Researcher: The target is a 3D domain-containing protein from Verrucomicrobiota.

Target sequence: MRTTAYTHSEGSGCHNALGEYLSGRHVMSAASDWSLFPLGTRFRIADTNEEYVIDDYGIALIGTDTIDLYKPSRLEMKQWGVRHVDIDILQWGSEEQSLKVLAPRCKHRCVQKMVASLQQKKTQGKKELLASLDSKKPQPKKKT

Starting nanobody, numbered sequentially like the target: EVQLVESGGGLVQAGGSLRLSCVASGITFGDNITAWYRQPPGNERDWVATIFGGNTAYADSVKGRFTVSRDNAKNTLYLQMNSLEPEDTATYYCWDGPYDIWGQGTLVTVSS

The two are predicted to dock like this:
């Protein structure tokens, strides 16, 4: 995964999208496009063994697969730079909670697009479930 | 084809009330995230209210005065606007999240 770093002296200050303080220890804060990595997604960086939680988003991240990692100092932020790392997903976040948090925040066009993508995934999942419930016993497929 | 059509705008005196309607065709609102926005003259489009499943949310400037609702049998989104003030003067737009589409807007003018 492509990763960057940020610190509390940049962007929205020291609070995440939920109004909670950014975490620089234990489970660290990270930001993403929530249509790819929903709010609450926990992951570990293989090289550093550091554990993160997606608890924020950024306008510049929407439409990208970049994860932005919180670092508690400018030095650590600059030392990280831009890196491609392997990550292990420990737990997927919630698309439903992501939509609930984003619903009152659709002023920016990028946020509207993220919401649309999240809702489309939810709608597609319902269509697939309904199609499977509407089908009778599976028919044997013809072999060639 | 997918369309959203707003109606119910007009001229009203301060302290008055209006109900805006947004009728969808080509799509079904259902439990989709849908919202009202407004664009005051010469200003940017601002968020007003959102309905999502059983949840509603409001901008601070309209909280307690405006109510968003949806009638799925009529495939219609509503905005009940009470205690209107001149600052509420704007073109009001309906938005459907999943299709990312907008209506053409309905003008609300609140006079002193």
């Amino acid at each position: 995964m492509r990763t960057t770093a940020y610190t509390h002296s940049e962007g929205s200050g020291c609070h995440n999208a939920l109004g909670e303080y950014l975490s620089g220890r234990h489970v660290m804060s990270a930001a993403s496009d929530w249509s790819l990595f929903p709010l609450g997604t926990r992951f570990r960086i293989a090289d550093t063994n550091e554990e993160y939680v997606i608890d924020d988003y950024g306008i510049a991240l929407i439409g990208t697969d970049t994860i932005d990692l919180y670092k508690p100092s400018r030095l650590e932020m600059k030392q990280w730079g831009v890196r491609h790392v392997d990550i292990d997903i420990l737990q997927w976040g919630s698309e439903e909670q992501s939509l609930k948090v984003l619903a009152p925040r659709c002023k920016h066009r990028c946020v509207q697009k993220m919401v649309a993508s999240l809702q489309q995934k939810k709608t597609q999942g319902k269509k697939e479930l309904l199609a499977s419930l509407d089908s009778k016993k599976p028919q044997p497929k013809k072999k060639t | 084809e997918v369309q959203l059509v707003e109606s119910g705008g007009g001229l009203v005196q301060a302290g008055g009330s209006l109900r805006l309607s947004c009728v969808a065709s080509g799509i079904t609102f259902g439990d989709n995230i849908t919202a009202w926005y407004r664009q005051p003259p010469g200003n940017e489009r601002d968020w007003v209210a959102t309905i999502f499943g059983g949840n509603t949310a409001y901008a601070d400037s309209v909280k307690g005065r405006f109510t968003v609702s949806r009638d799925n049998a009529k495939n219609t989104l509503y905005l009940q606007m009470n205690s209107l003030e001149p600052e509420d003067t704007a073109t009001y737009y309906c938005w459907d999240g999943p299709y990312d589409i907008w209506g053409q807007g309905t003008l609300v003018t609140v006079s002193s």

Modeller: Every structure and every effect on binding described here comes from computation, not experiment.

Researcher: Say whether T50->S in the nanobody's CDR2, together with D100->G in CDR3, hurts or helps binding.

Modeller: The pair is predicted to hurt. Neither the starting design nor this mutant settles into a reliable pose, so contacts cannot explain why. The starting design remains the baseline, the best so far, on which each mutant is built.

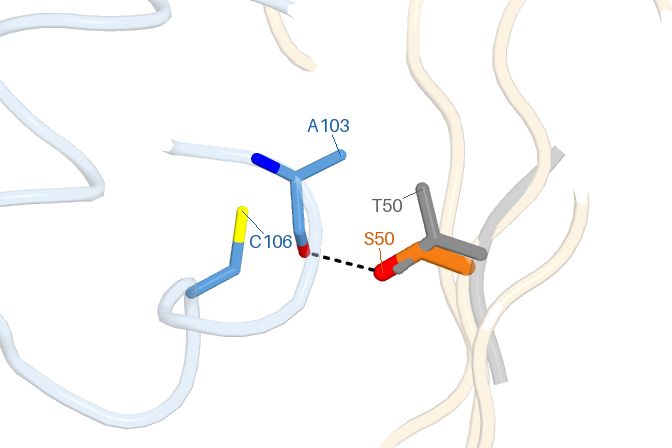
T50->S near target A103 and C106, with the old side chain gray, the new one orange and the target's residues blue. Only one of the repeated predictions is pictured each time, with dashes for its possible hydrogen bonds; a bond that most other predictions lack is treated as absent in the text.

Researcher: Does A57->F in CDR2, with G97->M in CDR3, give the target a stronger partner than the baseline?

Modeller: No, a weaker one in the prediction. Both mutations add bulk at small residues, but the placement is still too uncertain to blame either. Neither is kept.

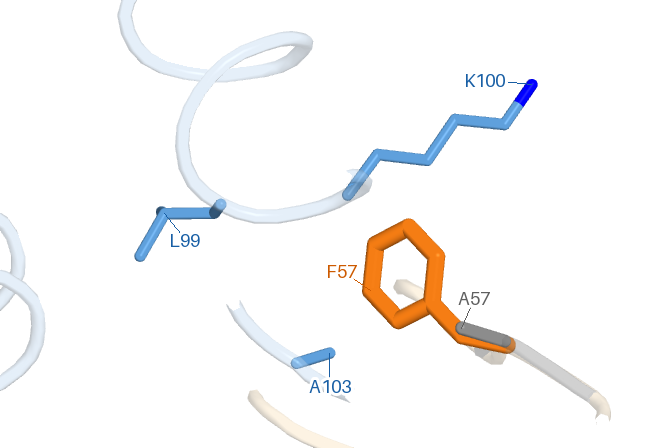
A57->F near target L99, K100 and A103, with the old binder laid onto the new pose.

Researcher: Is the nanobody a worse binder after F52->Y in CDR2?

Modeller: No, it is predicted to bind better, and a credible pose emerges. Y52 lies against target L99, K100 and A103 and hydrogen-bonds to target E96. Tyrosine keeps the aromatic ring and adds a hydroxyl, which plausibly anchors it at that helix's acidic side chain. This mutant becomes the baseline.

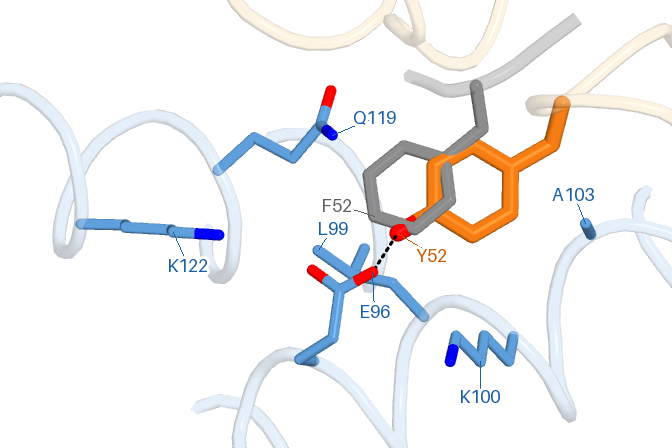
F52->Y with target E96, L99, K100, A103, Q119 and K122.

Researcher: Does P98->Y in CDR3 help or hurt?

Modeller: It helps greatly in the model. Proline touches only target Q119, while tyrosine extends along that helix to Q120 and T123 and makes a backbone hydrogen bond with Q120. The longer reach and a freer backbone may both matter.

Elsewhere, binder D46 gains a salt bridge to target K107, G97 a backbone hydrogen bond to target Q119, and W102 a contact with target Q112. Binder I33, Y37 and W47 lose their holds on target V115, Q112 and K107, respectively. Y98 is carried forward.

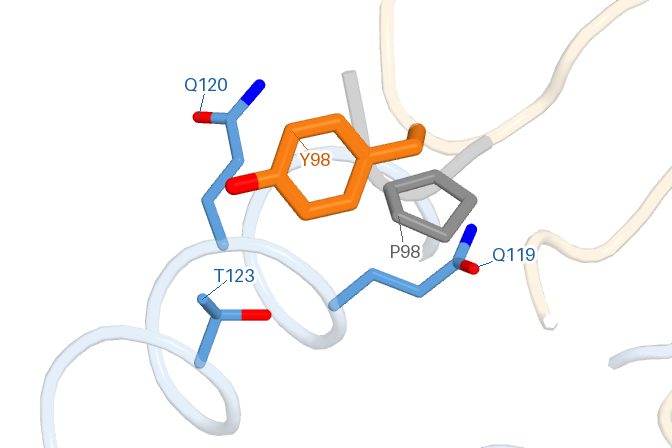
P98->Y with target Q119, Q120 and T123.

Researcher: Would I33->F in CDR1, plus D100->S in CDR3, make a stronger partner?

Modeller: Yes, a stronger one is predicted. Like isoleucine, F33 contacts target L99 and A103 and makes a backbone hydrogen bond with Q119, but its ring also reaches L102, C106 and V115, a largely hydrophobic patch. Binder S100 gives up aspartate's salt bridge to target R109 and only grazes A116.

Binder Y37 regains target Q112 and W47 settles against target C106 and K107, though binder W95 leaves C106. Better filling of the patch is a plausible cause, but the two mutations cannot be separated. Both enter the baseline.

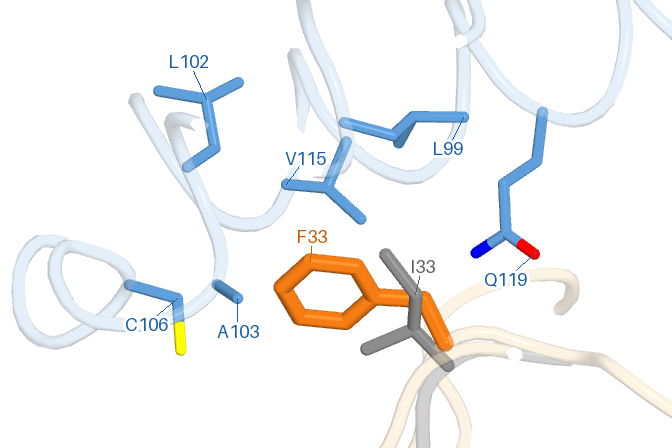
I33->F with target L99, L102, A103, C106, V115 and Q119.

Researcher: Is binding worse with A57->F on its own in this baseline?

Modeller: Yes, it is computed to be far worse. Alanine fits against target A103 and P104, whereas phenylalanine keeps only A103, and binder W47 loses target C106 and K107. The ring seems too large for this spot beside the target's loop, so A57 stays.

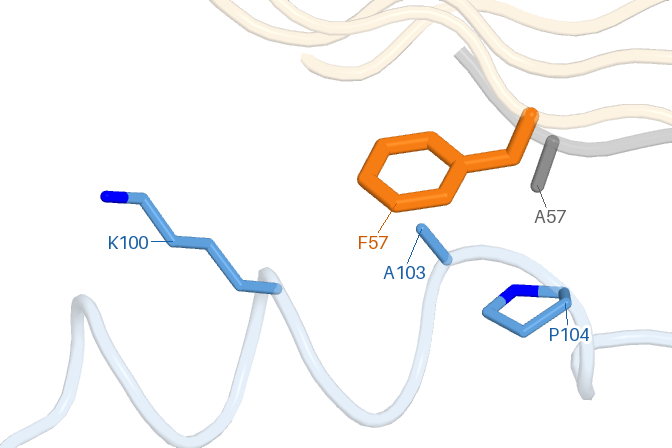
A57->F with target K100, A103 and P104.

Researcher: Say whether F33->A combined with Y98->R hurts or helps.

Modeller: It hurts badly, by the prediction. A33 merely brushes target V115 and Q119, leaving the hydrophobic patch uncovered. R98 still meets target Q119 and hydrogen-bonds to T123, but lets go of Q120. Binder Y52, A57 and G97 also lose interactions with target K122, A103 and Q119, respectively. Either mutation could be responsible, and both are dropped.

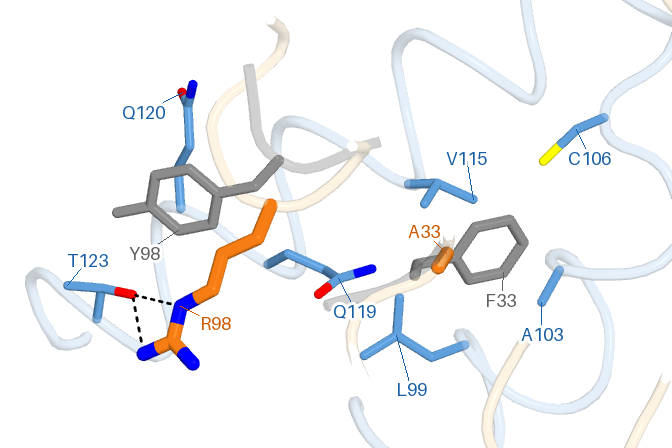
Y98->R and F33->A with target L99, A103, C106, V115, Q119, Q120 and T123.

Researcher: Does the target get a stronger partner from F33->Y with G97->W?

Modeller: No, a far weaker one is expected, and the model can no longer place the nanobody reliably. A hydroxyl might sit poorly in the hydrophobic patch, or tryptophan might not fit where glycine meets target Q119. This pair cannot tell those ideas apart, and the baseline stands.

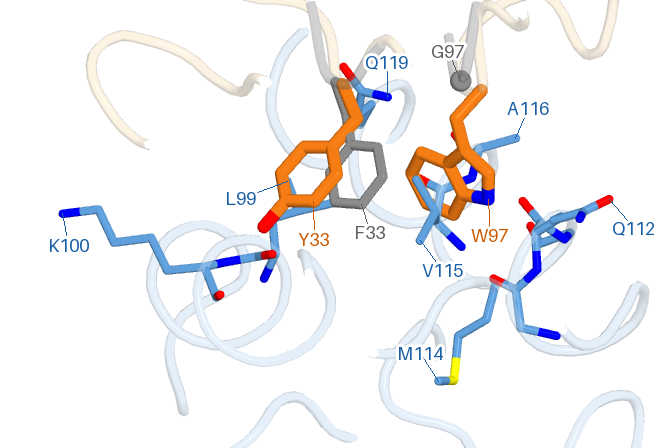
F33->Y and G97->W laid onto the earlier design's pose, near target L99, Q112, V115, A116 and Q119.

Researcher: Is the binder worse off after G97->N?

Modeller: Yes, its predicted binding is much worse. Glycine offers just a backbone hydrogen bond to target Q119. Asparagine hydrogen-bonds to Q119 and to the backbone of target Q112 and A116, and presses against V115 and A116. Yet binder F33 loses target L99, and binder W95 loses V115. A side chain here may wedge the surfaces apart, costing more than its new bonds return. G97 stays.

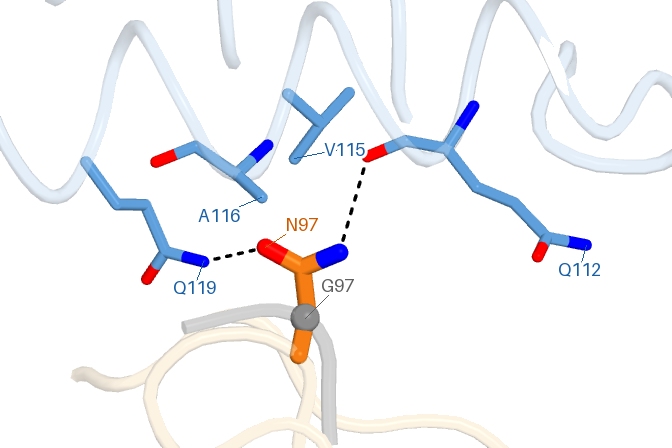
G97->N with target Q112, V115, A116 and Q119.

Researcher: Does Y98->I hurt or help?

Modeller: It hurts in the model. Isoleucine keeps target Q119 but loses T123 and both the packing and the backbone hydrogen bond at Q120. Binder G97's bond to Q119 goes too. Branching close to the backbone may disturb how CDR3 lies against the helix. Tyrosine stays.

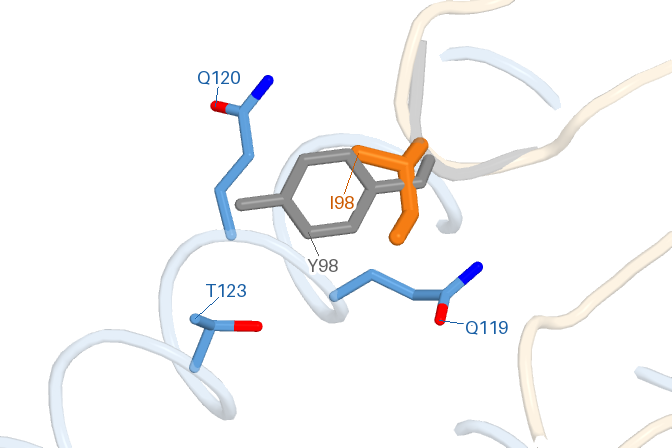
Y98->I with target Q119, Q120 and T123.

Researcher: Would Y98->L give a stronger partner than the baseline?

Modeller: No, a roughly equivalent one is predicted. Leucine misses target T123 but still rests on Q119 and Q120 and keeps the backbone hydrogen bond with Q120. Set beside isoleucine, this suggests that holding Q120 and preserving the loop's fit matter more than an aromatic ring. With no clear gain, the baseline keeps Y98.

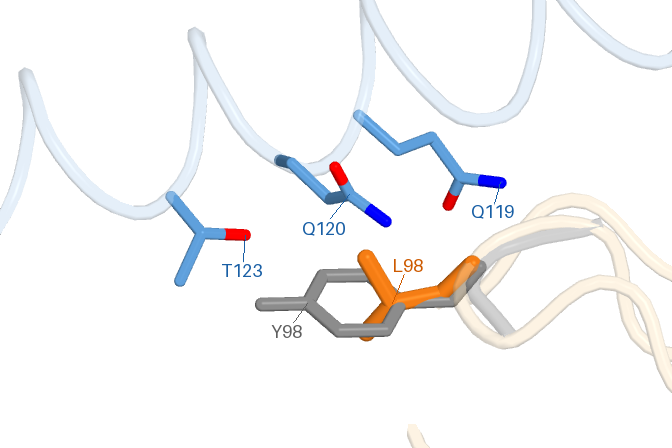
Y98->L with target Q119, Q120 and T123.

Researcher: Does the nanobody bind worse after Y52->Q?

Modeller: Yes, far worse in the prediction. In the baseline, tyrosine hydrogen-bonds to target E96 and K122 and lies against E96, L99 and K100. Glutamine only skims L99 and K122, so polarity without the ring appears insufficient.

The wider interface shifts too. Binder F33 loses target L102 and C106, and Y37 trades target Q112 for the backbone of A103. New contacts from binder W47 to A103, and a salt bridge from binder E44 to target K107, do not compensate. Y52 stays.

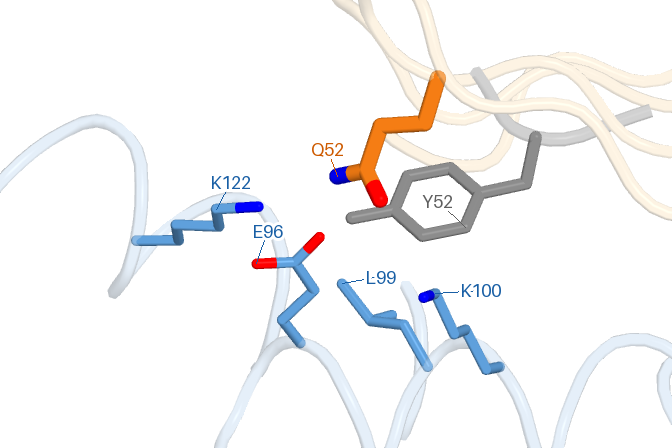
Y52->Q with target E96, L99, K100 and K122.

Researcher: Say whether Y98->Q together with S100->W helps or hurts.

Modeller: The pair is predicted to hurt severely. Q98 touches target Q119 and hydrogen-bonds to T123 but loses Q120. W100 covers target Q112, K113 and A116, much more than serine does, while binder W95 loses target V115 and G97 its bond to Q119. CDR3 may be displaced, though neither mutation can be singled out. Both are discarded.

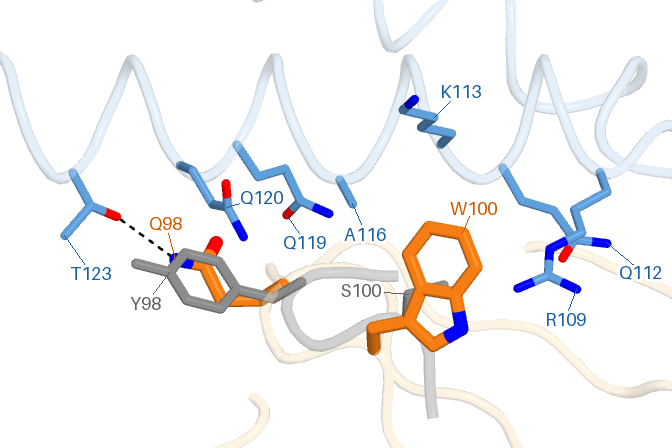
Y98->Q and S100->W with target R109, Q112, K113, A116, Q119, Q120 and T123.

Researcher: Does N55->D in CDR2 make for a stronger partner?

Modeller: No, an equivalent one, as modelled. Both side chains make only glancing contact with target K100. The negative charge forms no salt bridge with that lysine, which suggests a peripheral position. The baseline keeps N55.

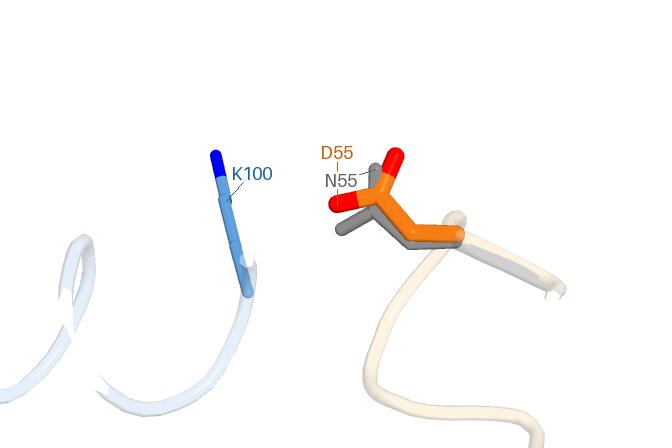
N55->D with target K100.

Researcher: Is it a worse binder with A57->I?

Modeller: Yes, predicted binding falls sharply. Isoleucine loses alanine's fit against target A103 and P104 and just grazes K100. The interface rearranges as it does with Y52->Q: binder F33 slips off target L102 and C106, Y37 and W47 move to target A103, and E44 pairs with target K107. As with phenylalanine, there seems to be too little room, so alanine is retained.

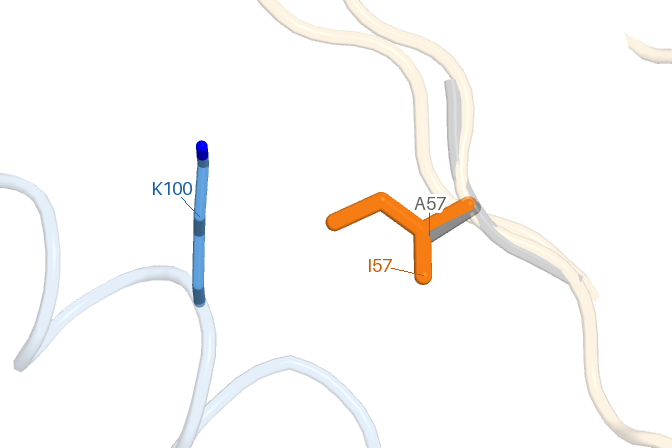
A57->I near target K100, with the old binder laid onto the new pose.

Researcher: Does S100->K hurt or help?

Modeller: It hurts a great deal in the prediction. Lysine makes fuller contact with target A116 than serine does, but binder F33, Y52 and W95 lose target L102, K100 and V115, respectively. A long, positive side chain may be unwelcome near target R109 and K113, although the contacts do not establish repulsion. S100 stays.

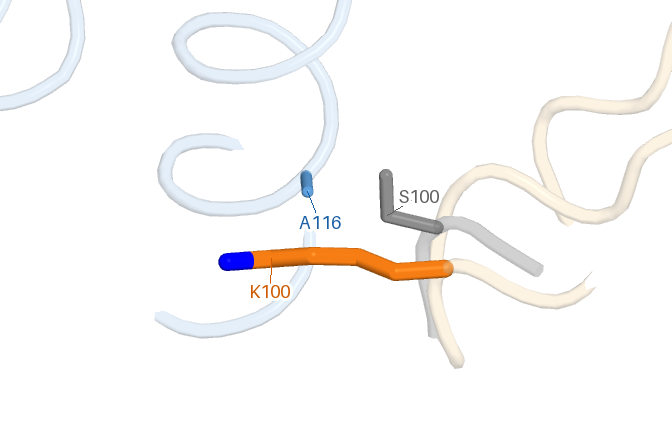
S100->K with target A116.

Researcher: Would Y52->Q with S100->R give the target a stronger partner?

Modeller: No, a far weaker one is computed, with no dependable pose. Y52->Q is already very damaging alone, so arginine's share is unknown, but it clearly offers no rescue. The baseline is unchanged.

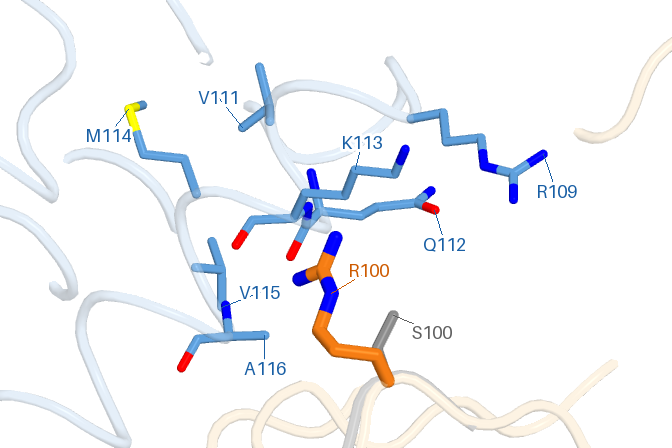
S100->R laid onto the earlier design's pose, near target R109, Q112, K113 and A116.

Researcher: Is binding worse after G97->Y?

Modeller: Yes, it is predicted to be far worse. Glycine's backbone bond to target Q119 gives way to a complex too uncertain to read contacts from. Together with the asparagine result, this suggests little room for a side chain against that helix. Glycine is kept.

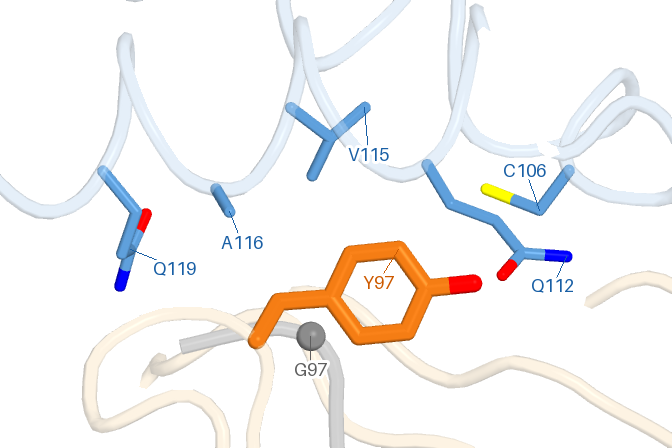
G97->Y with target C106, Q112, V115, A116 and Q119.

Researcher: Which design is best overall?

Modeller: The one carrying I33->F, F52->Y, P98->Y and D100->S. It is predicted to bind far better than the start, with moderate confidence in its interface.

Its sequence: EVQLVESGGGLVQAGGSLRLSCVASGITFGDNFTAWYRQPPGNERDWVATIYGGNTAYADSVKGRFTVSRDNAKNTLYLQMNSLEPEDTATYYCWDGYYSIWGQGTLVTVSS

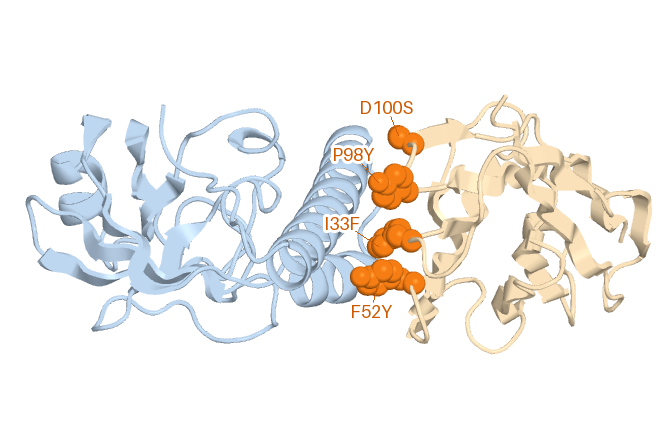
The whole final complex, with the target pale blue, the binder pale orange and the side chains that differ from the start as orange spheres.

Researcher: What does this target want from a binder?

Modeller: The predictions favor a binder that spans two helices and the loop between them. Binder F33 covers the hydrophobic patch of target L99, L102, A103, C106 and V115, though it is never changed alone. Position 52 favors tyrosine, with a ring for target L99 and K100 and a hydroxyl for E96 and K122. Position 98 takes tyrosine or leucine, holding target Q119 and Q120.

In support, binder Y37, D46 and W47 grip the target's loop, including a salt bridge from D46 to K107. Binder T50 bonds to the backbone of target A103, and W95 rests on target Q112 and V115.

The predictions also favor keeping the binder small at A57, G97 and S100. They disfavor bulk at 57, the side chains tried at 97, lysine at 100, glutamine at 52, and proline or isoleucine at 98. Extra local contacts tend not to pay when they come with lost packing elsewhere.